The target was an ArsC family protein from Pseudomonadota.

Target sequence: MITLYGIPNCATVKKARSWLDEHQQAYTFVNFKTDPPDEKLLQQWLDEAGADVLLNRKGTTWRKLSDEEKVAANTLSGAIALMQAHPSVIKRPVLVSQNRVSVGFQAEHYQSLFAFR

Starting minibinder sequence: NNKSKEEILLDKLLEVFDHPENFTTKETIEVLIELLDNVDDIDDDDFEDIGILLQKAEKIANDEDMKLLKKAIRKLQKKFEKRLAQ

Folding the sequences together gives this model.
Amino acid sequence: MITLYGIPNCATVKKARSWLDEHQQAYTFVNFKTDPPDEKLLQQWLDEAGADVLLNRKGTTWRKLSDEEKVAANTLSGAIALMQAHPSVIKRPVLVSQNRVSVGFQAEHYQSLFAFR
Amino acid sequence: NNKSKEEILLDKLLEVFDHPENFTTKETIEVLIELLDNVDDIDDDDFEDIGILLQKAEKIANDEDMKLLKKAIRKLQKKFEKRLAQ
């Protein structure tokens, strides 16, 4: 089962969905603004990808945070709380396939993930 | 100056978004055009904010601002298309 998480009108999400469609990969899309990931799922993503990969520290959502909120995100529990409170801080898309978590979209990386299909 | 030009423009975007009462419609559109011209790698999160600001400006723009607004919209569309192509 392939699940793609993100926000549907983002360029990176559109690129990932187009790639999956063009390569005949069935997937479920989850809008994580309307269906935010629960703590268990976020724990899995953090374990697999790490906070530096998963947190979008470049965008407006991160830049709006207070210094205290940014420091709190340096802990596992703080990062989870932040992503639950502000799902837009999560880099998109997040692809989950066969216990692997991939963050962001790069065609070469997706090609390598599905090379034996 | 310790901040890059891009950082300064992205901070200005945040100010315009959070405090629209401090900016006229023309000033808002001018900030967006400068950002679109000078920031090469606009994040998906920032694209969303720019889009929201342009939609709000479109609802209230007078005839004098409309030419500038159309220019900003065209620039945003080009940046988005470029990002889709990458």
């Amino acid at each position: 089962m392939i699940t793609l998480y993100g926000i549907p009108n983002c360029a990176t999400v559109k690129k990932a969905r187009s790639w999956l469609d063009e390569h005949q990969q069935a997937y479920t899309f989850v809008n994580f603004k309307t269906d935010p990931p629960d703590e268990k799922l976020l724990q899995q993503w953090l374990d697999e990808a790490g906070a530096d990969v998963l947190l979008n520290r470049k965008g407006t959502t991160w830049r709006k945070l207070s210094d205290e909120e940014k420091v709190a995100a340096n802990t596992l529990s703080g990062a989870i709380a932040l992503m639950q409170a502000h799902p837009s801080v999560i880099k998109r898309p997040v692809l989950v396939s066969q216990n692997r978590v991939s963050v962001g979209f790069q065609a070469e990386h997706y090609q390598s993930l599905f090379a034996f299909r | 100056n310790n901040k890059s030009k891009e950082e300064i423009l992205l901070d200005k975007l945040l100010e315009v978004f959070d405090h629209p009462e401090n900016f006229t419609t023309k000033e808002t559109i001018e900030v967006l055009i400068e950002l679109l011209d000078n920031v090469d790698d606009i994040d998906d999160d920032d694209f969303e904010d720019i889009g929201i600001l342009l939609q709000k400006a479109e609802k209230i723009a007078n005839d004098e601002d409309m030419k500038l607004l159309k220019k900003a919209i065209r620039k945003l569309q080009k940046k988005f298309e470029k990002r889709l192509a990458q």

All structures and binding effects described here were predicted by computation, and none was measured.

The first mutant put valine in place of Leu14, in the binder's first helix, and was predicted to improve binding greatly. Leucine had rested against the target's Arg63 and Lys64, whereas valine touched only Lys64. Elsewhere, binder Asp49 gained a salt bridge to Lys64, Asp45 settled against target Thr60, and Asp46 moved its hydrogen bond to that threonine's backbone. The smaller side chain may have let these acidic residues seat better. This mutant became the baseline, the design on which further edits were made.

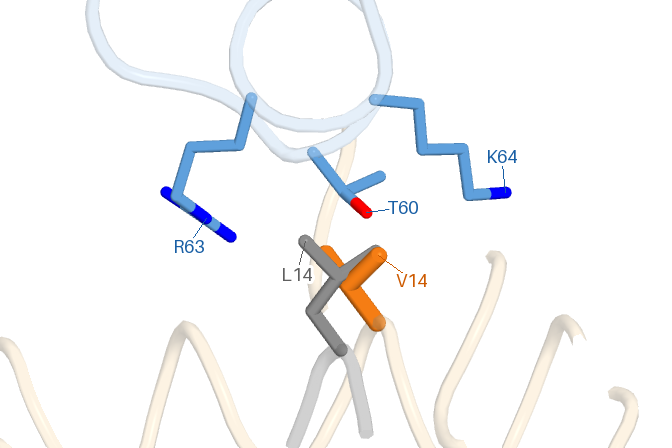
Valine in place of Leu14, with the old side chain gray, the new one orange, and target residues Thr60, Arg63 and Lys64 blue. In every panel, a dashed line is a polar contact in that particular model; the discussion ignores those that don't recur across predictions.

Valine in place of Phe17, together with glycine in place of Asp43, was computed to be highly unfavorable. In the baseline, Phe17 of the first helix lay against target Lys64, while Asp43, in a loop, hydrogen-bonded to target Asn56 and touched Gly59. The mutant could not be placed reliably on the target. Both edits removed interacting atoms, and glycine can also loosen a loop, but their effects could not be separated.

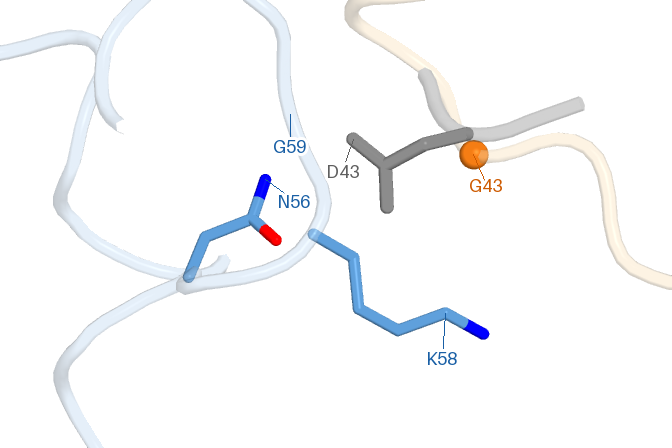
Glycine in place of Asp43, shown with target Asn56, Lys58 and Gly59.

Tyrosine in place of Leu35, in the second helix, left predicted binding essentially unchanged. Neither side chain made lasting contact with the target, which probably explained the indifference, although some packing around target Thr60 shifted. The edit was not kept.

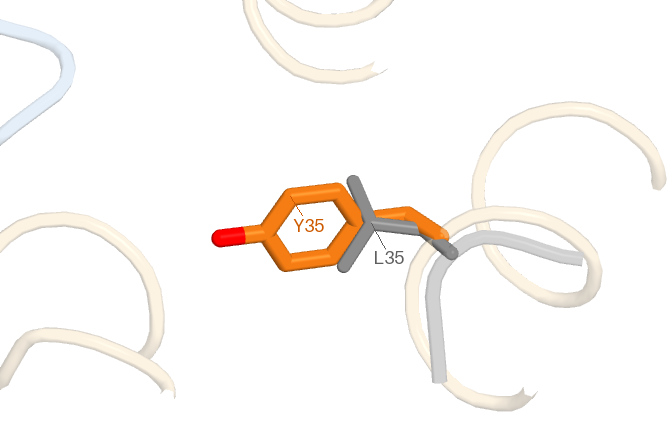
Tyrosine in place of Leu35, with no target residue near enough to be drawn.

With leucine in place of Phe80, in the fourth helix, binding was predicted to be severely impaired. The phenyl ring had lain against target Ala11 and Lys14, and leucine held neither contact. A new salt bridge between binder Asp18 and target Lys64 evidently did not compensate. Hydrophobic character alone seemed insufficient here, perhaps because leucine lacks the ring's reach and flat face.

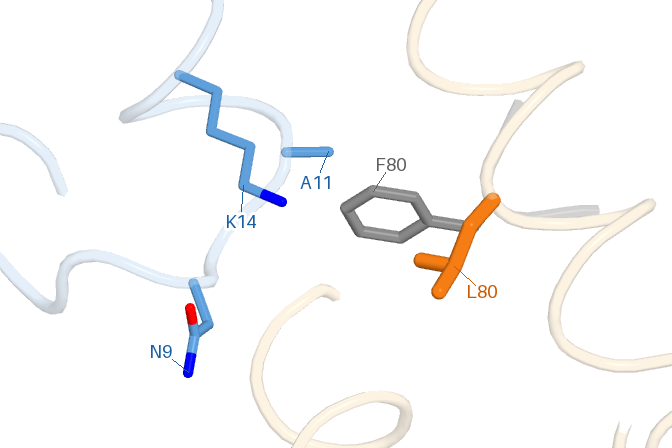
Leucine in place of Phe80, beside target Asn9, Ala11 and Lys14.

Glutamine in place of Phe80 was also computed to be very unfavorable, and no dependable model of the complex emerged. A flexible, polar amide was probably a poor substitute for a ring against the methyl group of target Ala11 and the hydrocarbon stem of Lys14. Phenylalanine stayed.

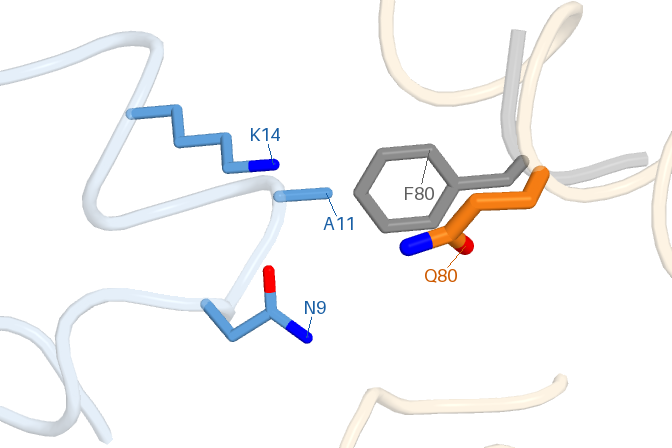
Glutamine in place of Phe80, with target Asn9, Ala11 and Lys14.

Asparagine in place of Asp43 was predicted to impair binding sharply. The loop aspartate had engaged target Asn56 and Gly59, but the mutant's position was too uncertain for its contacts to be read. Asparagine keeps nearly the same shape and can still form hydrogen bonds, so the result suggested that negative charge mattered, plausibly because target Lys58 and Arg92 lay nearby.

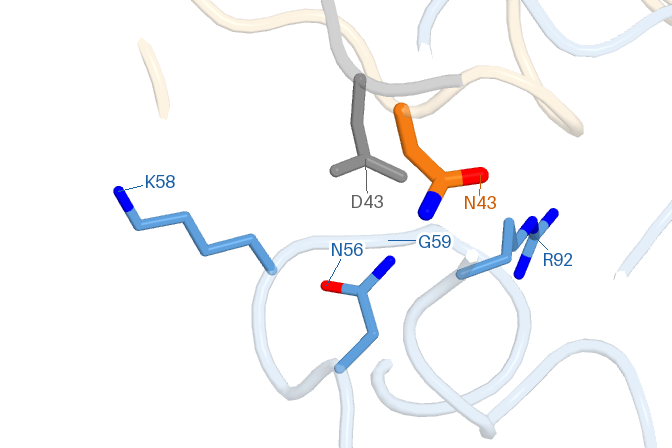
Asparagine in place of Asp43, near target Asn56, Lys58, Gly59 and Arg92.

Arginine in place of Asp45, in the third helix, was computed to be strongly unfavorable. Aspartate had hydrogen-bonded to the backbone of target Thr60 and Thr61 and to the Thr61 side chain, and had formed a salt bridge with Arg92. No convincing bound arrangement was found with arginine. A compact carboxylate suits a cluster of hydrogen-bond donors, whereas a long, positive side chain probably mismatched the site in both size and charge.

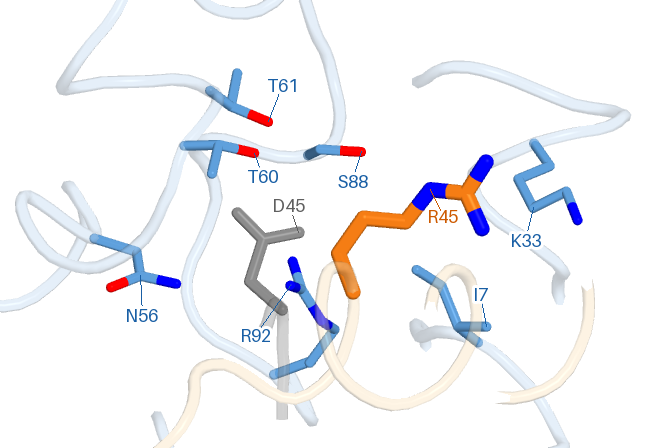
Arginine in place of Asp45, among target residues including Asn56, Thr60, Thr61 and Arg92.

Lysine in place of Arg83, in the fourth helix, was predicted to improve binding. Like arginine, it touched target Ala11 and hydrogen-bonded through its backbone to Lys15. The charge was also the same, and the contacts did not explain the gain. Lys83 joined Val14 in the baseline.

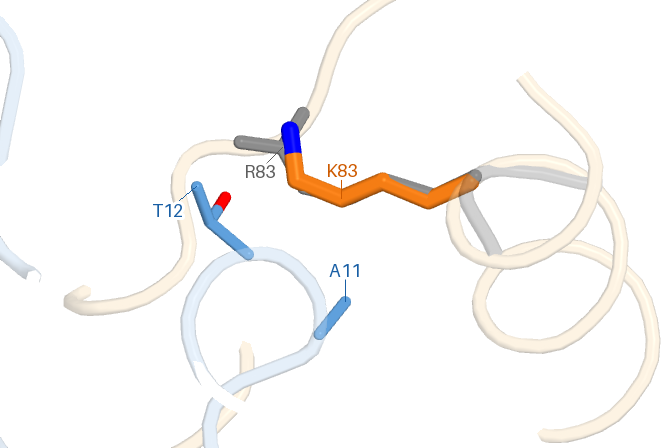
Lysine in place of Arg83, next to target Ala11 and Thr12.

The next mutant, with leucine in place of Phe17, was computed to be unfavorable. Leucine leaned on target Thr60 instead of Lys64, and binder Asp49 lost both its salt bridge to Lys64 and its packing against Thr60. New contacts from binder Leu13, Asp18 and Asp45 did not make up the difference. The ring may have helped hold the target's lysine where Asp49 could reach it.

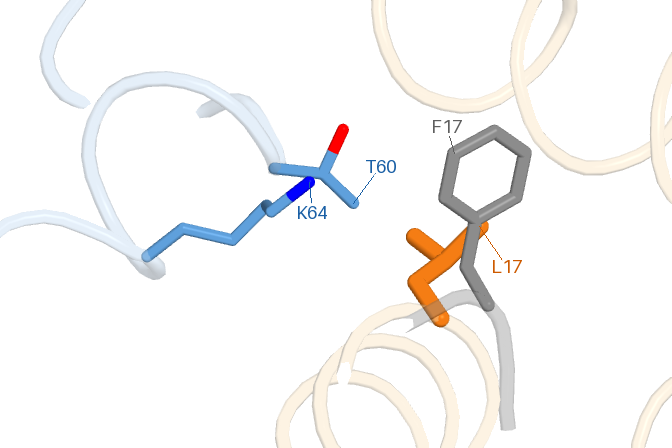
Leucine in place of Phe17, shown with target Thr60 and Lys64.

Arginine in place of Leu10, in the first helix, was predicted to impair binding. It preserved leucine's contact with target Arg63 but brought a positive charge close to both that residue and Lys58. Repulsion probably outweighed the gains elsewhere, which included a salt bridge from binder Asp41 to target Lys58. The baseline kept Leu10.

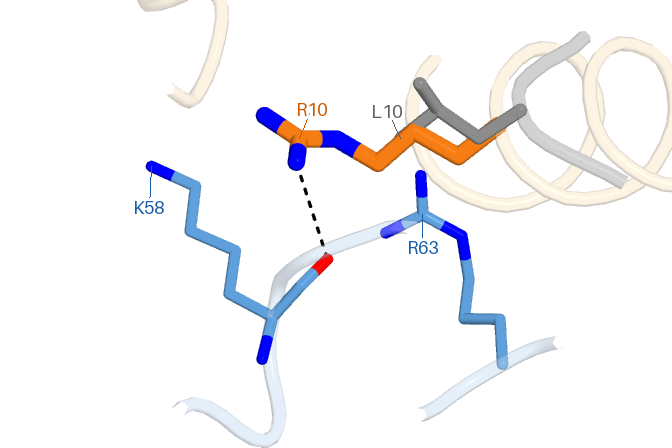
Arginine in place of Leu10, near target Lys58 and Arg63.

Leucine in place of Phe17 was then paired with leucine in place of Asp41, a combination computed to be highly unfavorable. The complex could not be modelled with confidence. In the baseline, Phe17 touched target Lys64, while the loop residue Asp41 had no consistent partner. Since Leu17 alone had cost less, the loop edit probably added to the damage, perhaps by removing negative charge near target Lys58.

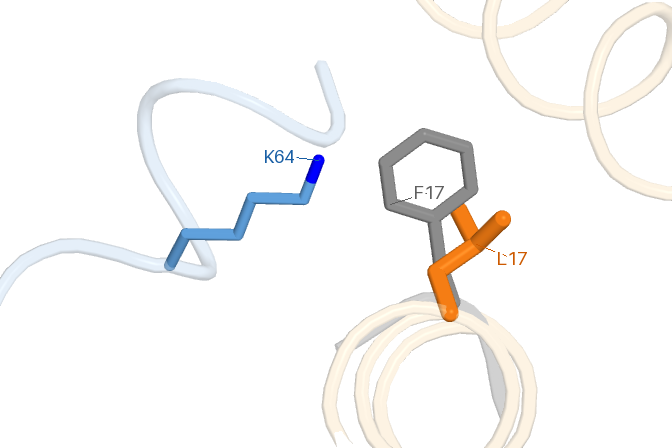
Leucine in place of Phe17 beside target Lys64, with the mutant laid onto the baseline's pose.

Lysine in place of Leu10, combined with tyrosine in place of Phe80, was predicted to impair binding greatly. No trustworthy placement was obtained. Lysine may have been repelled by target Arg63, which Leu10 had touched, and tyrosine's hydroxyl may have fitted poorly near target Ala11 and Lys14. Neither edit was tried alone, so either or both could have been responsible.

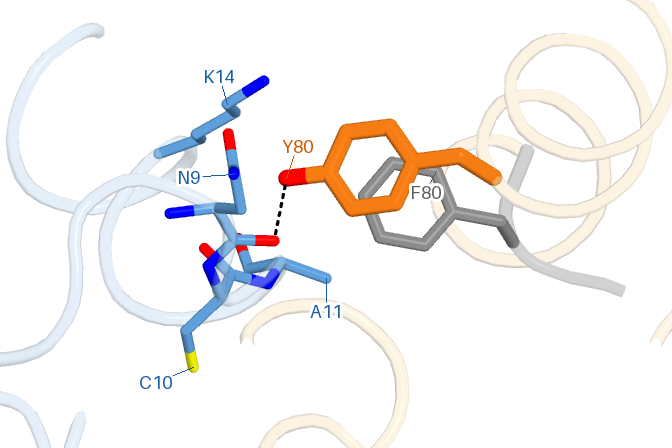
Tyrosine in place of Phe80, with target Asn9, Cys10, Ala11 and Lys14.

Leucine in place of Asp18, in the first helix, was computed to be roughly neutral. Aspartate had only grazed target Lys64, whereas leucine nestled against it. The added packing may have merely offset the loss of a loose charge attraction. The baseline did not change.

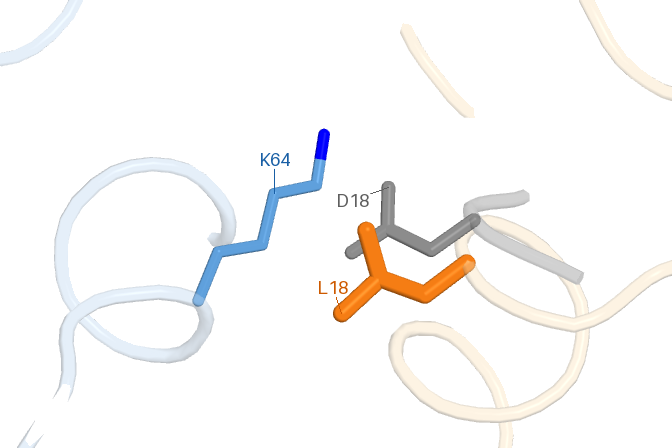
Leucine in place of Asp18, next to target Lys64.

Leucine in place of Asp44, in the third helix, was predicted to impair binding severely. Aspartate had sat against target Cys10 and hydrogen-bonded to the backbone of Ala11 and Thr12, as well as to the Thr12 hydroxyl. A leucine side chain can accept no hydrogen bonds, which probably explained why this mutant had no well-defined position on the target.

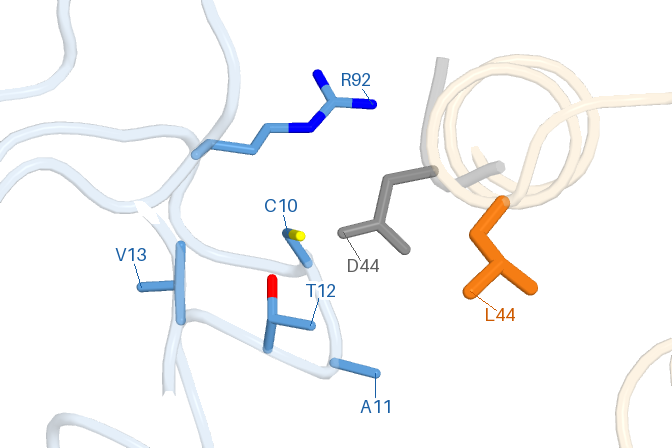
Leucine in place of Asp44, among target Cys10, Ala11, Thr12, Val13 and Arg92.

A mutant carrying leucine in place of Asp18 and glutamate in place of Asp43 was computed to be favorable. Leu18 again met target Lys64, and Glu43 kept the contacts with Asn56 and Gly59 while also reaching Lys58. Among other shifts, binder Asp11 gained a salt bridge to target Arg63, Asp44 and Asp45 gave up hydrogen bonds to the target backbone, and Asp45 lost its salt bridge to Arg92. Because Leu18 alone had been neutral, the gain probably came from glutamate, which added reach while keeping the charge that asparagine had lacked. Both edits entered the baseline.

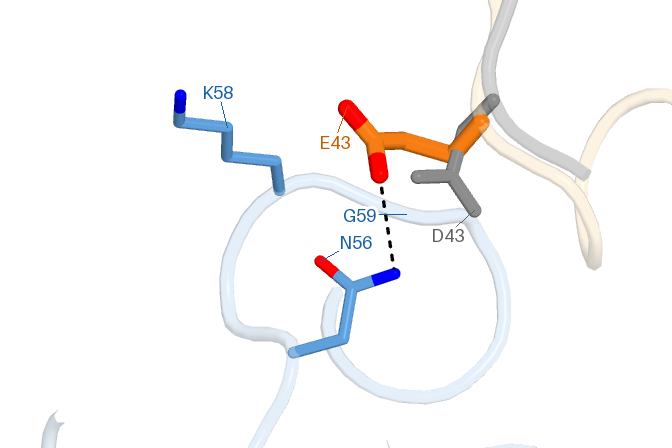
Glutamate in place of Asp43, with target Asn56, Lys58 and Gly59.

Glutamate in place of Asp49, in the third helix, together with histidine in place of Lys83, was predicted to impair binding greatly. Glu49 still hydrogen-bonded to target Thr60 and paired with Lys64, and His83 retained the contacts with target Ala11 and Lys15. Binder Asp45 and Asp46 even gained hydrogen bonds. The contacts therefore did not account for the loss, and neither edit could be singled out or was kept.

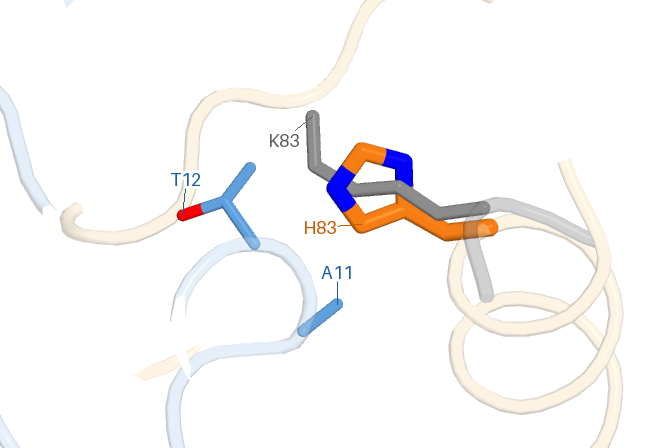
Histidine in place of Lys83, beside target Ala11 and Thr12.

Threonine in place of Asp46, in the third helix, was predicted to improve binding. Aspartate had bonded only to the backbone of target Thr60. Threonine kept that bond, added another to the side chain and packed against the residue, while binder Asp45 regained its own bond to the Thr60 backbone. Offering both a hydroxyl and a methyl group probably suited this partly polar, partly nonpolar spot. The edit was kept.

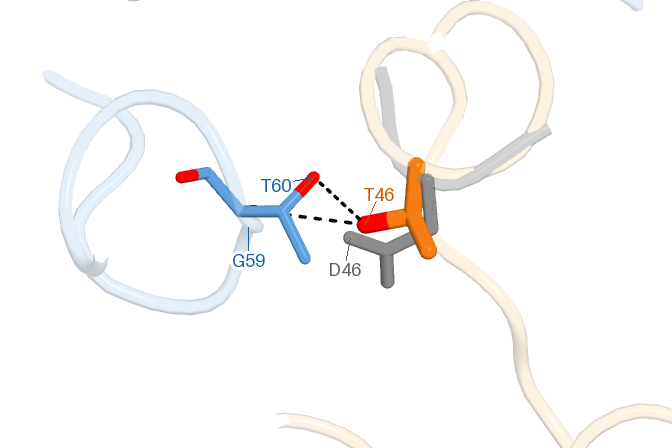
Threonine in place of Asp46, near target Gly59 and Thr60.

That mutant was the best design overall. It carried Val14, Leu18, Glu43, Thr46 and Lys83, which together were predicted to improve binding greatly over the start.

Final sequence: NNKSKEEILLDKLVEVFLHPENFTTKETIEVLIELLDNVDDIEDDTFEDIGILLQKAEKIANDEDMKLLKKAIRKLQKKFEKKLAQ

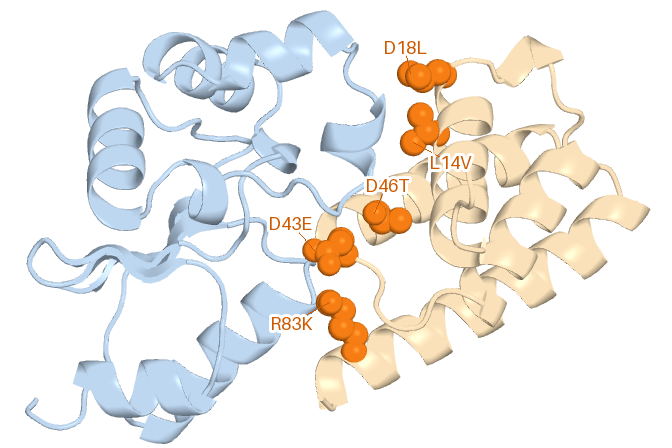
The whole final complex, with the target pale blue, the binder pale orange and the side chains that differ from the start as orange spheres.

Taken together, the predictions favored a binder with an acidic center and nonpolar packing on either side. At the center, binder Asp44 hydrogen-bonded to target Ala11 and Thr12, and Asp45 to target Thr60 and Thr61. Position 43 did best with a negative charge, apparently glutamate, near target Asn56 and Lys58. Threonine suited position 46, against target Thr60. Binder Asp49 paired with target Lys64, and Glu48, which was never varied, with target Arg92.

On one flank, the predictions favored binder Leu10, a small valine at 14 and an aromatic Phe17 against target Arg63 and Lys64, with either leucine or aspartate tolerated at 18. On the other, they favored Phe80, alongside the untested Leu84, against target Ala11 and Lys14, and lysine over arginine at 83. They argued against positive charge at binder positions 10 and 45, removing the carboxylate at 43 or 44, and trading either phenylalanine for a nonaromatic side chain. They also disfavored combining Glu49 with His83, even though that pair preserved the modelled contacts.